A lone phenylalanine sits among the isoleucines, methionines and glutamines of one patch on the nascent polypeptide-associated complex protein from Candidatus Marsarchaeota. This protein, or possibly one domain of it, is the target, and the binder is a nanobody. Every structure here is a model, and every statement about binding is a prediction drawn from it, not a measurement.

Target sequence: MGIKIRESDLKKIMRQIGISSQETIEAEEVVIIGKQKKIHIKEPNVFKIVMQGQTLYQIIGGVEIEENTMIVNVNQDDVNFIASQAGVSEEIAKKVLMEEKGDVAKALIRLKGKSV

Starting nanobody: QVQLVESGGGLVQAGGSLRLSCAASGFTGFILLTHWYRQAPGKEREWVAAIAWVNGRTHYADSVKGRFTISRDNAKNTVYLQMNSLKPEDTAVYYCNVIQGPSPSDGYEYWGQGTQVTVSA

The two are predicted to dock like this:
């Protein structure tokens, strides 16, 4: 059974722990951009906590959606080659090459199969 | 639904040891502190120890310093009270108490049902 704590008592407790400030952040979404994945948290409860000169963010609740992110550096010479060979714009060639993780052969196969 | 369940109480001779556990479930917000309190028959409930969730910092009542150790196992969501060198005056019902910080707006205090510790001379 939960008992509501008086705000003044809660602030005293937080000071005793070493929390110098706490702020509720009105957030619609939190996005965490990682090296291999991107996490979206919709409608979270976000709290900023300052403790001994450090800032902490606590995220509670919300709906988490994870997606894999892939960082692919594509060679412009490869883009030009694909565009030329497949008869597509450089924008299309670059997009497909990035989706195929820089694999020129797979990008060409995909783009040439498209005309069939 | 939030629940706190204490266990590990019992009868022990003076000088002995006991380890109490407080298992927590159903929390949807941030746990700021876990406390142990105790209440001997005919006395008011008294604070014993605390552990802060964010940094593990501990505090103890003077009457138990050096004898009691509070700790937590984050993976099990459980807080422990290791009680060594027990004395008859440690006889009490021991209660787990959790302070949940604002989540999102209000803080709440939760109590367990208690576990009896009896220390015989």
């Amino acid at each position: 059974m939960g008992i509501k704590i008086r705000e003044s008592d809660l602030k005293k407790i937080m000071r005793q722990i070493g929390i110098s400030s706490q702020e509720t952040i009105e957030a619609e979404e939190v996005v965490i951009i990682g090296k291999q994945k991107k996490i979206h948290i919709k409608e979270p409860n976000v709290f900023k906590i300052v403790m001994q000169g450090q800032t902490l963010y606590q995220i509670i609740g919300g709906v988490e959606i994870e997606e894999n992110t892939m960082i692919v550096n594509v060679n412009q010479d490869d883009v030009n080659f694909i565009a030329s060979q497949a008869g597509v714009s450089e924008e299309i060639a670059k997009k497909v090459l990035m989706e195929e993780k820089g694999d020129v052969a797979k990008a060409l196969i995909r783009l040439k199969g498209k005309s069939v | 639904q939030v629940q706190l369940v204490e266990s590990g109480g019992g009868l022990v001779q003076a000088g002995g040891s006991l380890r109490l556990s407080c298992a927590a479930s159903g929390f949807t917000g941030f746990i700021l502190l876990t406390h142990w309190y105790r209440q001997a028959p005919g006395k008011e409930r008294e604070w014993v120890a605390a552990i802060a969730w964010v940094n593990g910092r501990t505090h103890y009542a003077d009457s138990v310093k050096g004898r009691f150790t509070i700790s937590r196992d984050n993976a099990k969501n459980t807080v422990y009270l290791q009680m060594n060198s027990l004395k008859p005056e440690d006889t009490a019902v021991y209660y787990c108490n959790v302070i949940q910080g604002p989540s999102p707006s209000d803080g709440y205090e939760y109590w367990g049902q208690g576990t009896q510790v009896t220390v015989s001379a």

Numbering runs sequentially along each chain, without an antibody scheme. All mutations are in the nanobody's binding loops, CDR1 to CDR3. Each variant is built on and compared with the baseline, the best design so far. The first baseline is the starting nanobody, which has no reliable placement on the target.

What is the verdict on phenylalanine 30 to tyrosine and aspartate 106 to asparagine: tighter, looser or the same?

Result: The same, as predicted. Adding a hydroxyl in CDR1 and removing a charge in CDR3 leaves the placement uncertain.

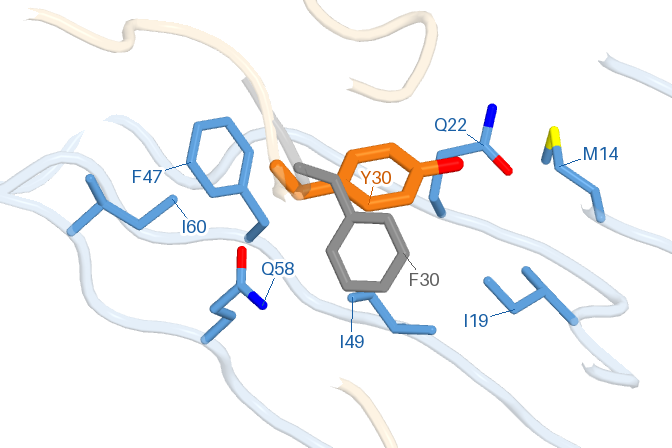
Phenylalanine 30 to tyrosine with target Gln22 and Phe47, the old binder overlaid on the new pose; old side chains are gray, new ones orange and target residues blue. Each close-up shows one of several predicted models, with close polar atoms joined by dashes; a bond that most other predictions lack is treated as absent in the text.

What is the call on proline 104 to lysine, glycine 107 to alanine and glutamate 109 to tyrosine: keep, cut or indifferent?

Result: Indifferent; predicted binding is flat. CDR3 becomes more positive, but no dependable pose emerges.

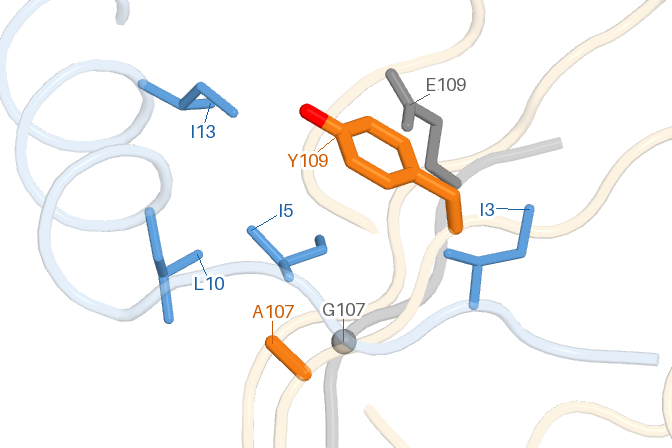
Glutamate 109 to tyrosine and glycine 107 to alanine, with target Ile3, Ile5 and Leu10.

Does a variant with valine 54 to phenylalanine, asparagine 55 to tyrosine and glycine 107 to phenylalanine outperform the baseline?

Result: No, they are predicted to perform alike. Extra aromatic rings in CDR2 and CDR3 do not anchor the nanobody.

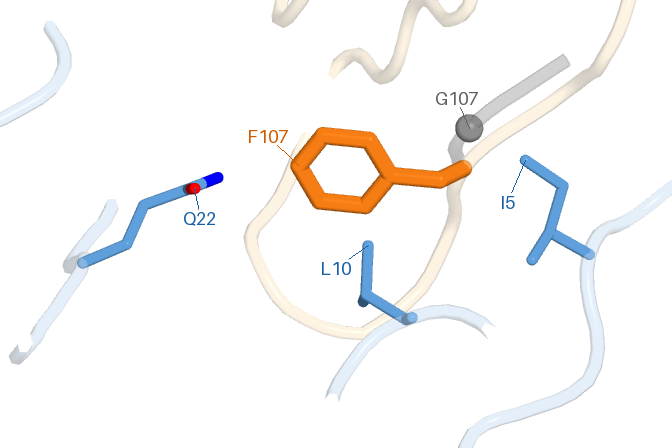
Glycine 107 to phenylalanine, with target Ile5, Leu10 and Gln22.

Does the nanobody bind better with phenylalanine 30 to tryptophan, arginine 57 to lysine and glutamate 109 to proline?

Result: No, it is predicted to bind worse. Tryptophan adds bulk and proline restricts the backbone, but no trustworthy contacts explain the drop.

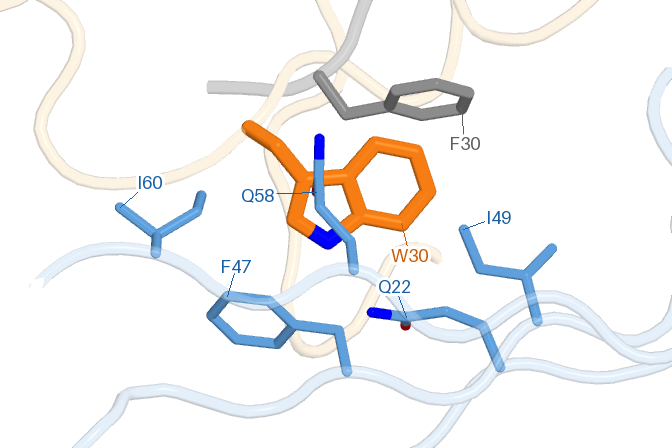
Phenylalanine 30 to tryptophan, with target Phe47, Ile49 and Gln58.

Is binding tighter, looser or the same with threonine 28 to tyrosine, glycine 29 to isoleucine and glycine 107 to tyrosine?

Result: The same, by prediction. The larger side chains find no definite fit.

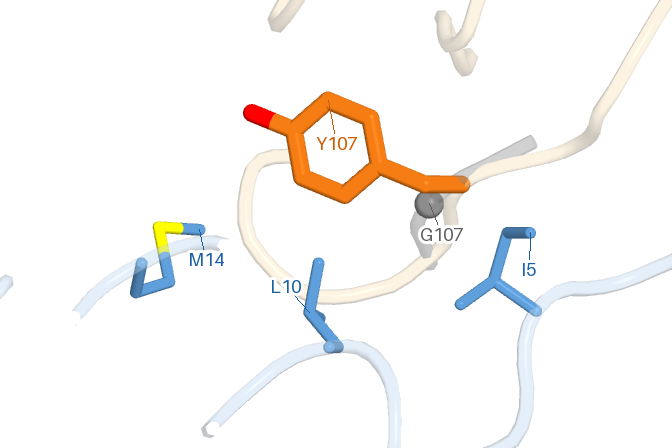
Glycine 107 to tyrosine, with target Ile5, Leu10 and Met14.

Keep, cut or indifferent: valine 54 to alanine, proline 102 to serine and serine 103 to arginine?

Result: Indifferent; computed binding holds level. Trimming CDR2 while loosening and charging CDR3 leaves the pose unresolved.

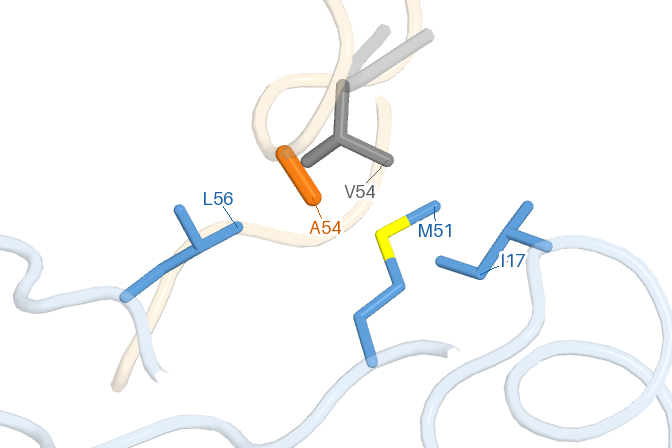
Valine 54 to alanine, with target Ile17, Met51 and Leu56.

Do proline 104 to threonine and tyrosine 108 to phenylalanine together outperform the baseline?

Result: No, the prediction has them alike. CDR3 gives up a rigid proline and a phenolic hydroxyl, and remains unplaced.

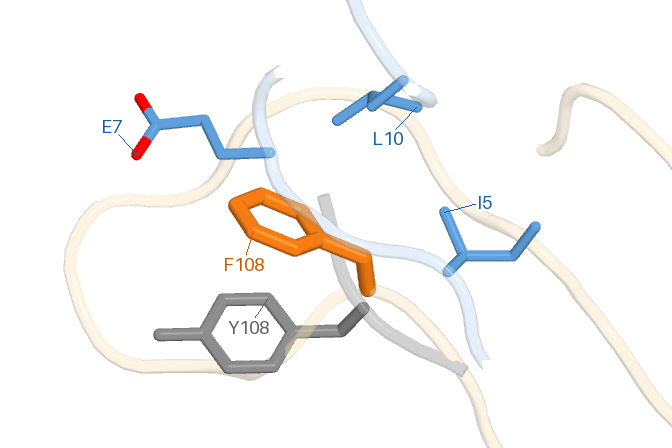
Tyrosine 108 to phenylalanine, with target Ile5, Glu7 and Leu10, the old binder overlaid on the new pose.

Is the target bound better with aspartate 106 to threonine, tyrosine 108 to tryptophan and tyrosine 110 to proline?

Result: No, predicted binding is about the same. Reshaping the end of CDR3 yields no credible interface.

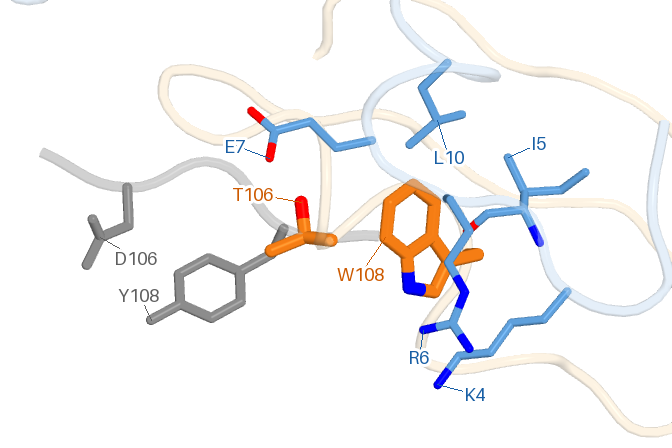
Tyrosine 108 to tryptophan and aspartate 106 to threonine, with target Lys4, Ile5 and Arg6, the old binder overlaid on the new pose.

What is the verdict on threonine 28 to isoleucine and glycine 29 to arginine: tighter, looser or the same?

Result: The same, in the model. CDR1 gains a hydrophobic side chain and a positive charge, without a clear place to dock.

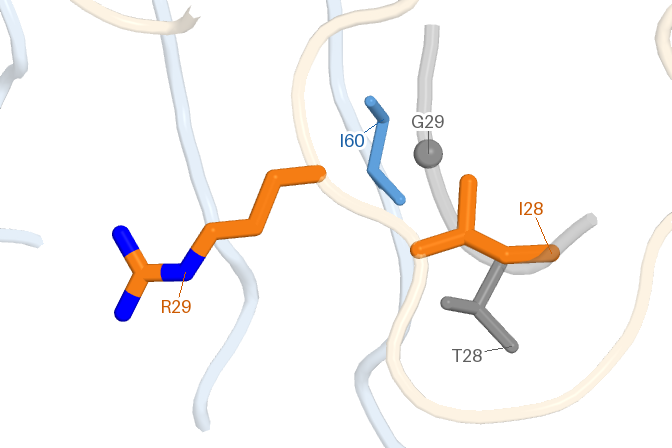
Glycine 29 to arginine and threonine 28 to isoleucine, with target Ile60.

What is the call on phenylalanine 30 to isoleucine, aspartate 106 to glutamate and glutamate 109 to aspartate?

Result: Indifferent; predicted binding is flat. These swaps preserve hydrophobicity and charge, and the starting nanobody remains the baseline.

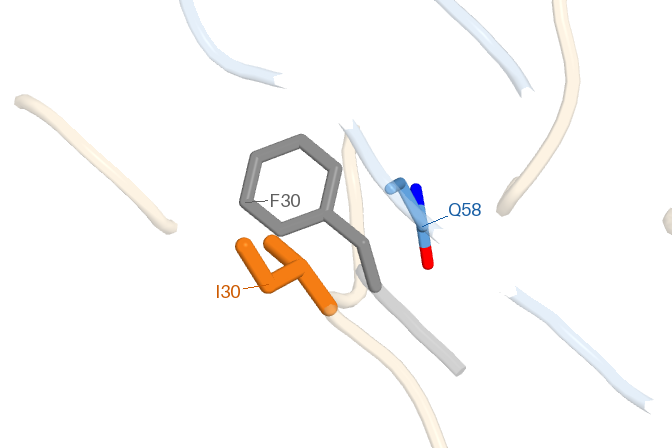
Phenylalanine 30 to isoleucine, with target Gln58, the old binder overlaid on the new pose.

Does a variant with phenylalanine 30 to tyrosine, valine 54 to leucine and serine 105 to threonine outperform the baseline?

Result: Yes, by a large predicted margin, and all three mutations carry forward. A defined pose appears. In CDR1, Tyr30 hydrogen-bonds to the target's Gln22 and rests against it and Phe47, Ile49 and Gln58, all on strands. Tyrosine suits this mixed surface, offering a ring to hydrophobic neighbours and a hydroxyl to polar ones.

In CDR2, Leu54 reaches further than valine can and nestles against the target's Ile19, Ile49, Met51 and Gln58. Thr105 makes no lasting contact. Tyr30 brought no predicted gain when paired with Asn106, so the combination probably matters, though no mutation is isolated.

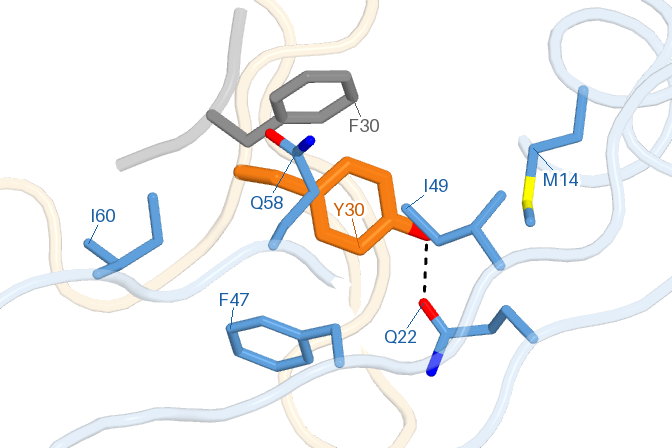
Phenylalanine 30 to tyrosine, with target Gln22, Phe47, Ile49 and Gln58.

Does the nanobody bind better with glycine 29 to tyrosine, tyrosine 30 to methionine and glutamate 109 to isoleucine?

Result: No, it is predicted to bind far worse, and the pose becomes unreliable. In the baseline, Gly29 only grazes the target's Phe47 and Ile60, while Glu109 pairs backbone to backbone with target Ile3 and leans on Ile5. Methionine lacks Tyr30's ring and hydroxyl, a plausible cause, although the other mutations may contribute.

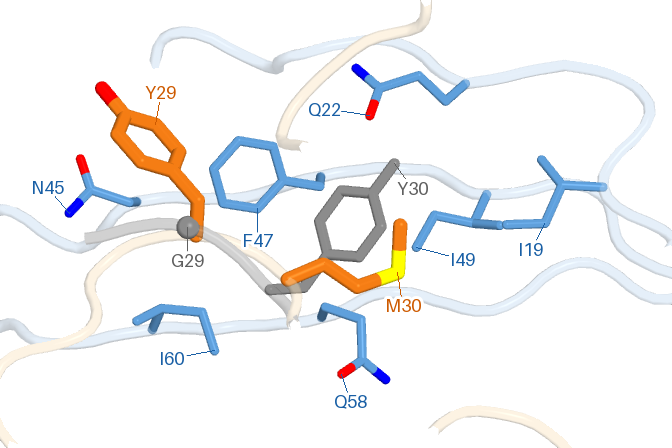
Tyrosine 30 to methionine and glycine 29 to tyrosine, with target Gln22, Phe47 and Ile60, the variant overlaid on the baseline pose.

Tighter, looser or the same: phenylalanine 27 to lysine, tyrosine 30 to leucine and proline 102 to leucine?

Result: Much looser, by prediction, with no secure pose. Phe27 only brushes the target's Ile60 in the baseline, but Pro102 in CDR3 fits against target Leu10, Met14 and Gln22. Replacing both Tyr30 and Pro102 alters two well-seated residues around the target's Gln22, which may explain the loss.

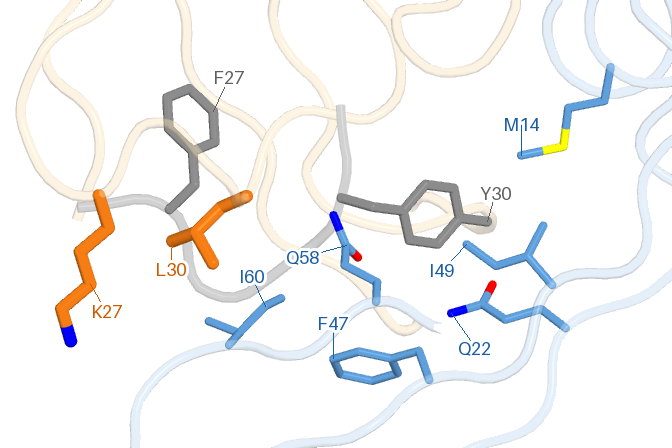
Tyrosine 30 to leucine and phenylalanine 27 to lysine, with target Gln22, Phe47 and Ile60.

Keep, cut or indifferent: tyrosine 30 to phenylalanine, aspartate 106 to glutamate and glutamate 109 to serine?

Result: Cut; predicted binding worsens sharply and the placement is again uncertain. Phenylalanine keeps the ring but has no hydroxyl to offer the target's Gln22. Asp106 forms a salt bridge with target Lys4 in the baseline, and the longer glutamate might fit differently. With Ser109 also present, the blame cannot be divided.

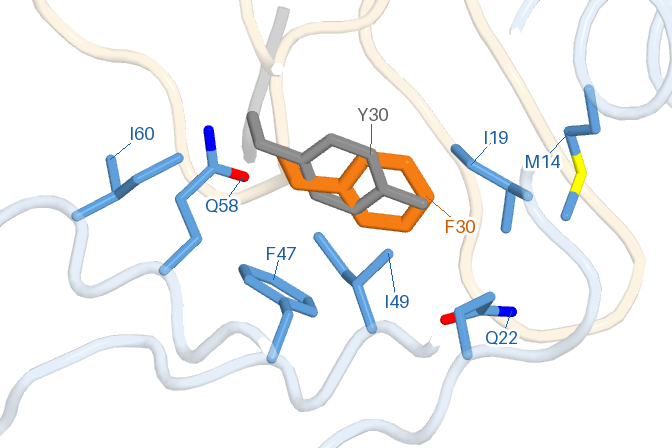
Tyrosine 30 to phenylalanine, with target Gln22, Phe47, Ile49 and Gln58.

Do proline 102 to leucine and glutamate 109 to leucine together outperform the baseline?

Result: No, the variant is predicted to underperform. Leu109 preserves the backbone hydrogen bond to target Ile3 and the contact with Ile5. Leu102, however, leaves proline's seat against target Leu10, Met14 and Gln22, and only skims Thr24 and Phe47.

Elsewhere, Tyr30 and Leu54 lose the target's Gln58, and Ser103 loses its Phe47. Tyr30, Ile99 and Pro104 pick up target Met14, Ile13 and Gln22, respectively. The rearrangement suggests that proline's compact, rigid ring helps hold CDR3 in shape.

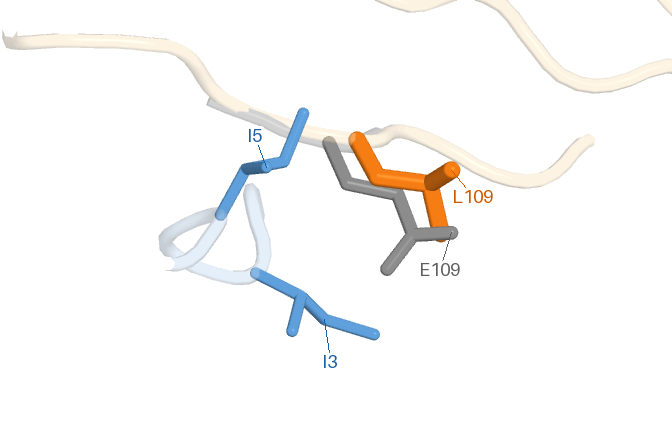
Glutamate 109 to leucine, with target Ile3 and Ile5.

Is the target bound better with alanine 52 to valine, leucine 54 to valine and glutamate 109 to serine?

Result: No, predicted binding is far worse. Val52 touches the target's Ile17 just as alanine does, and Ser109 retains target Ile3 and Ile5. The shorter Val54 keeps target Met51 but loses Ile19, Ile49 and Gln58, so reduced reach is a likely contributor. Thr28 also loses its backbone hydrogen bond to target Asn45, while Leu33 and Pro104 part from target Ile13 and Thr24, respectively.

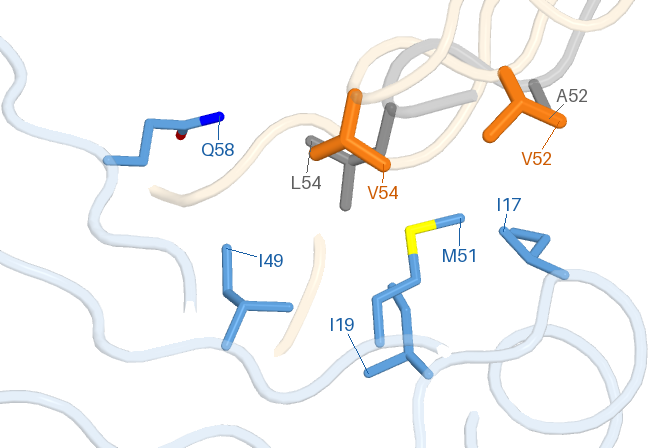
Leucine 54 to valine and alanine 52 to valine, with target Ile17, Ile19, Ile49 and Met51.

What is the verdict on isoleucine 31 to lysine and glutamate 109 to leucine: tighter, looser or the same?

Result: Tighter, by prediction, and both mutations join the baseline. Position 31 in CDR1 has no persistent target contact before or after. Leu109 meets target Ile3 and Ile5 as glutamate does, so the contacts do not explain the gain. Leucine may suit those hydrophobic neighbours, and lysine may suit solvent. Yet Leu109 also appears in the weaker-predicted Leu102 variant, and neither mutation is tested alone.

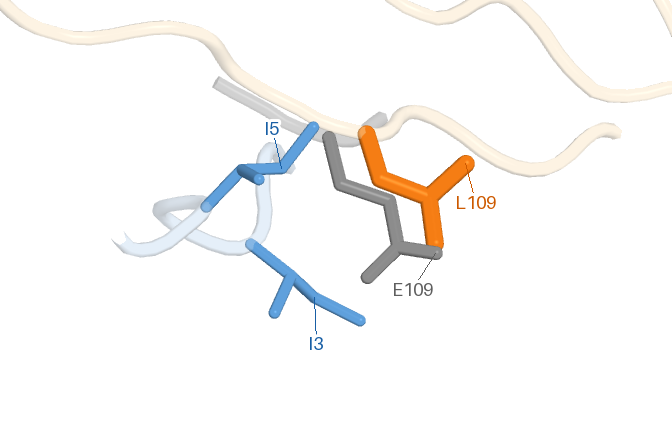
Glutamate 109 to leucine, with target Ile3 and Ile5.

What is the call on tyrosine 30 to phenylalanine and leucine 109 to serine: keep, cut or indifferent?

Result: Cut; predicted binding falls steeply. The pose shifts. Phe30 leaves the target's Gln22, Phe47 and Ile49, keeping Gln58 and gaining a backbone hydrogen bond to it. Ser109 no longer holds target Ile3 or Ile5.

Leu32 slides from target Ile17 to Ile19 and Ile49, Leu33 moves from target Ile13 to Met14, and Thr28 releases target Asn45. The tyrosine hydroxyl may help fix the nanobody's position, but both mutated sites lose their grip together.

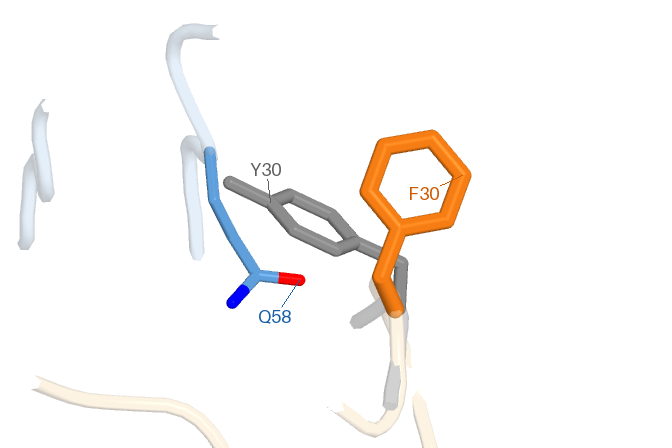
Tyrosine 30 to phenylalanine, with target Gln58, the old binder overlaid on the new pose.

The best design overall carries Tyr30, Lys31, Leu54, Thr105 and Leu109. It is predicted to bind far better than the starting nanobody, with a moderately confident interface.

Final nanobody: QVQLVESGGGLVQAGGSLRLSCAASGFTGYKLLTHWYRQAPGKEREWVAAIAWLNGRTHYADSVKGRFTISRDNAKNTVYLQMNSLKPEDTAVYYCNVIQGPSPTDGYLYWGQGTQVTVSA

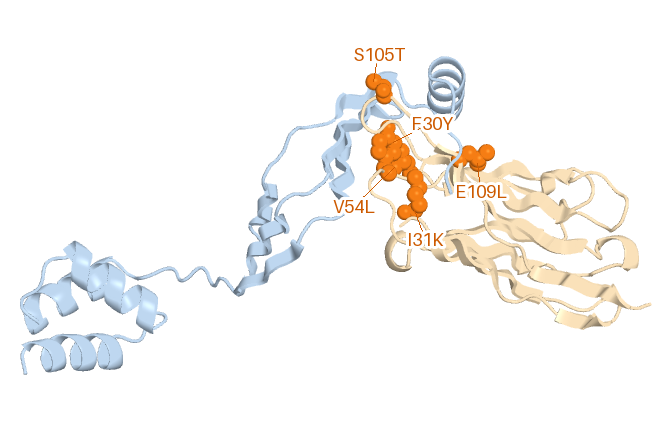
The final complex, with the target pale blue, the nanobody pale orange and side chains that differ from the start as orange spheres.

For this target, the predictions favor tyrosine at binder position 30, covering target Phe47 and Ile49 while hydrogen-bonding to Gln22, together with leucine at 54 to span target Ile19, Ile49 and Met51. Hydrophobic Leu32, Leu33 and Ala52 cover the target helix bearing Ile13, Met14 and Ile17, and proline at 102 fits against target Leu10, Met14 and Gln22.

The end of CDR3 runs along the target's N-terminus. Gly107 and Leu109 make backbone hydrogen bonds to target Ile5 and Ile3, the acidic Asp106 pairs with target Lys4, and aromatic Tyr108 and Tyr110 lie against the target's first residues.

The predictions weigh against replacing Tyr30 or Pro102, shortening Leu54 or putting serine at 109, and bulk added to the starting loops without the Tyr30 and Leu54 pair brings no predicted gain. Because mutations always come in groups, these preferences remain inferences.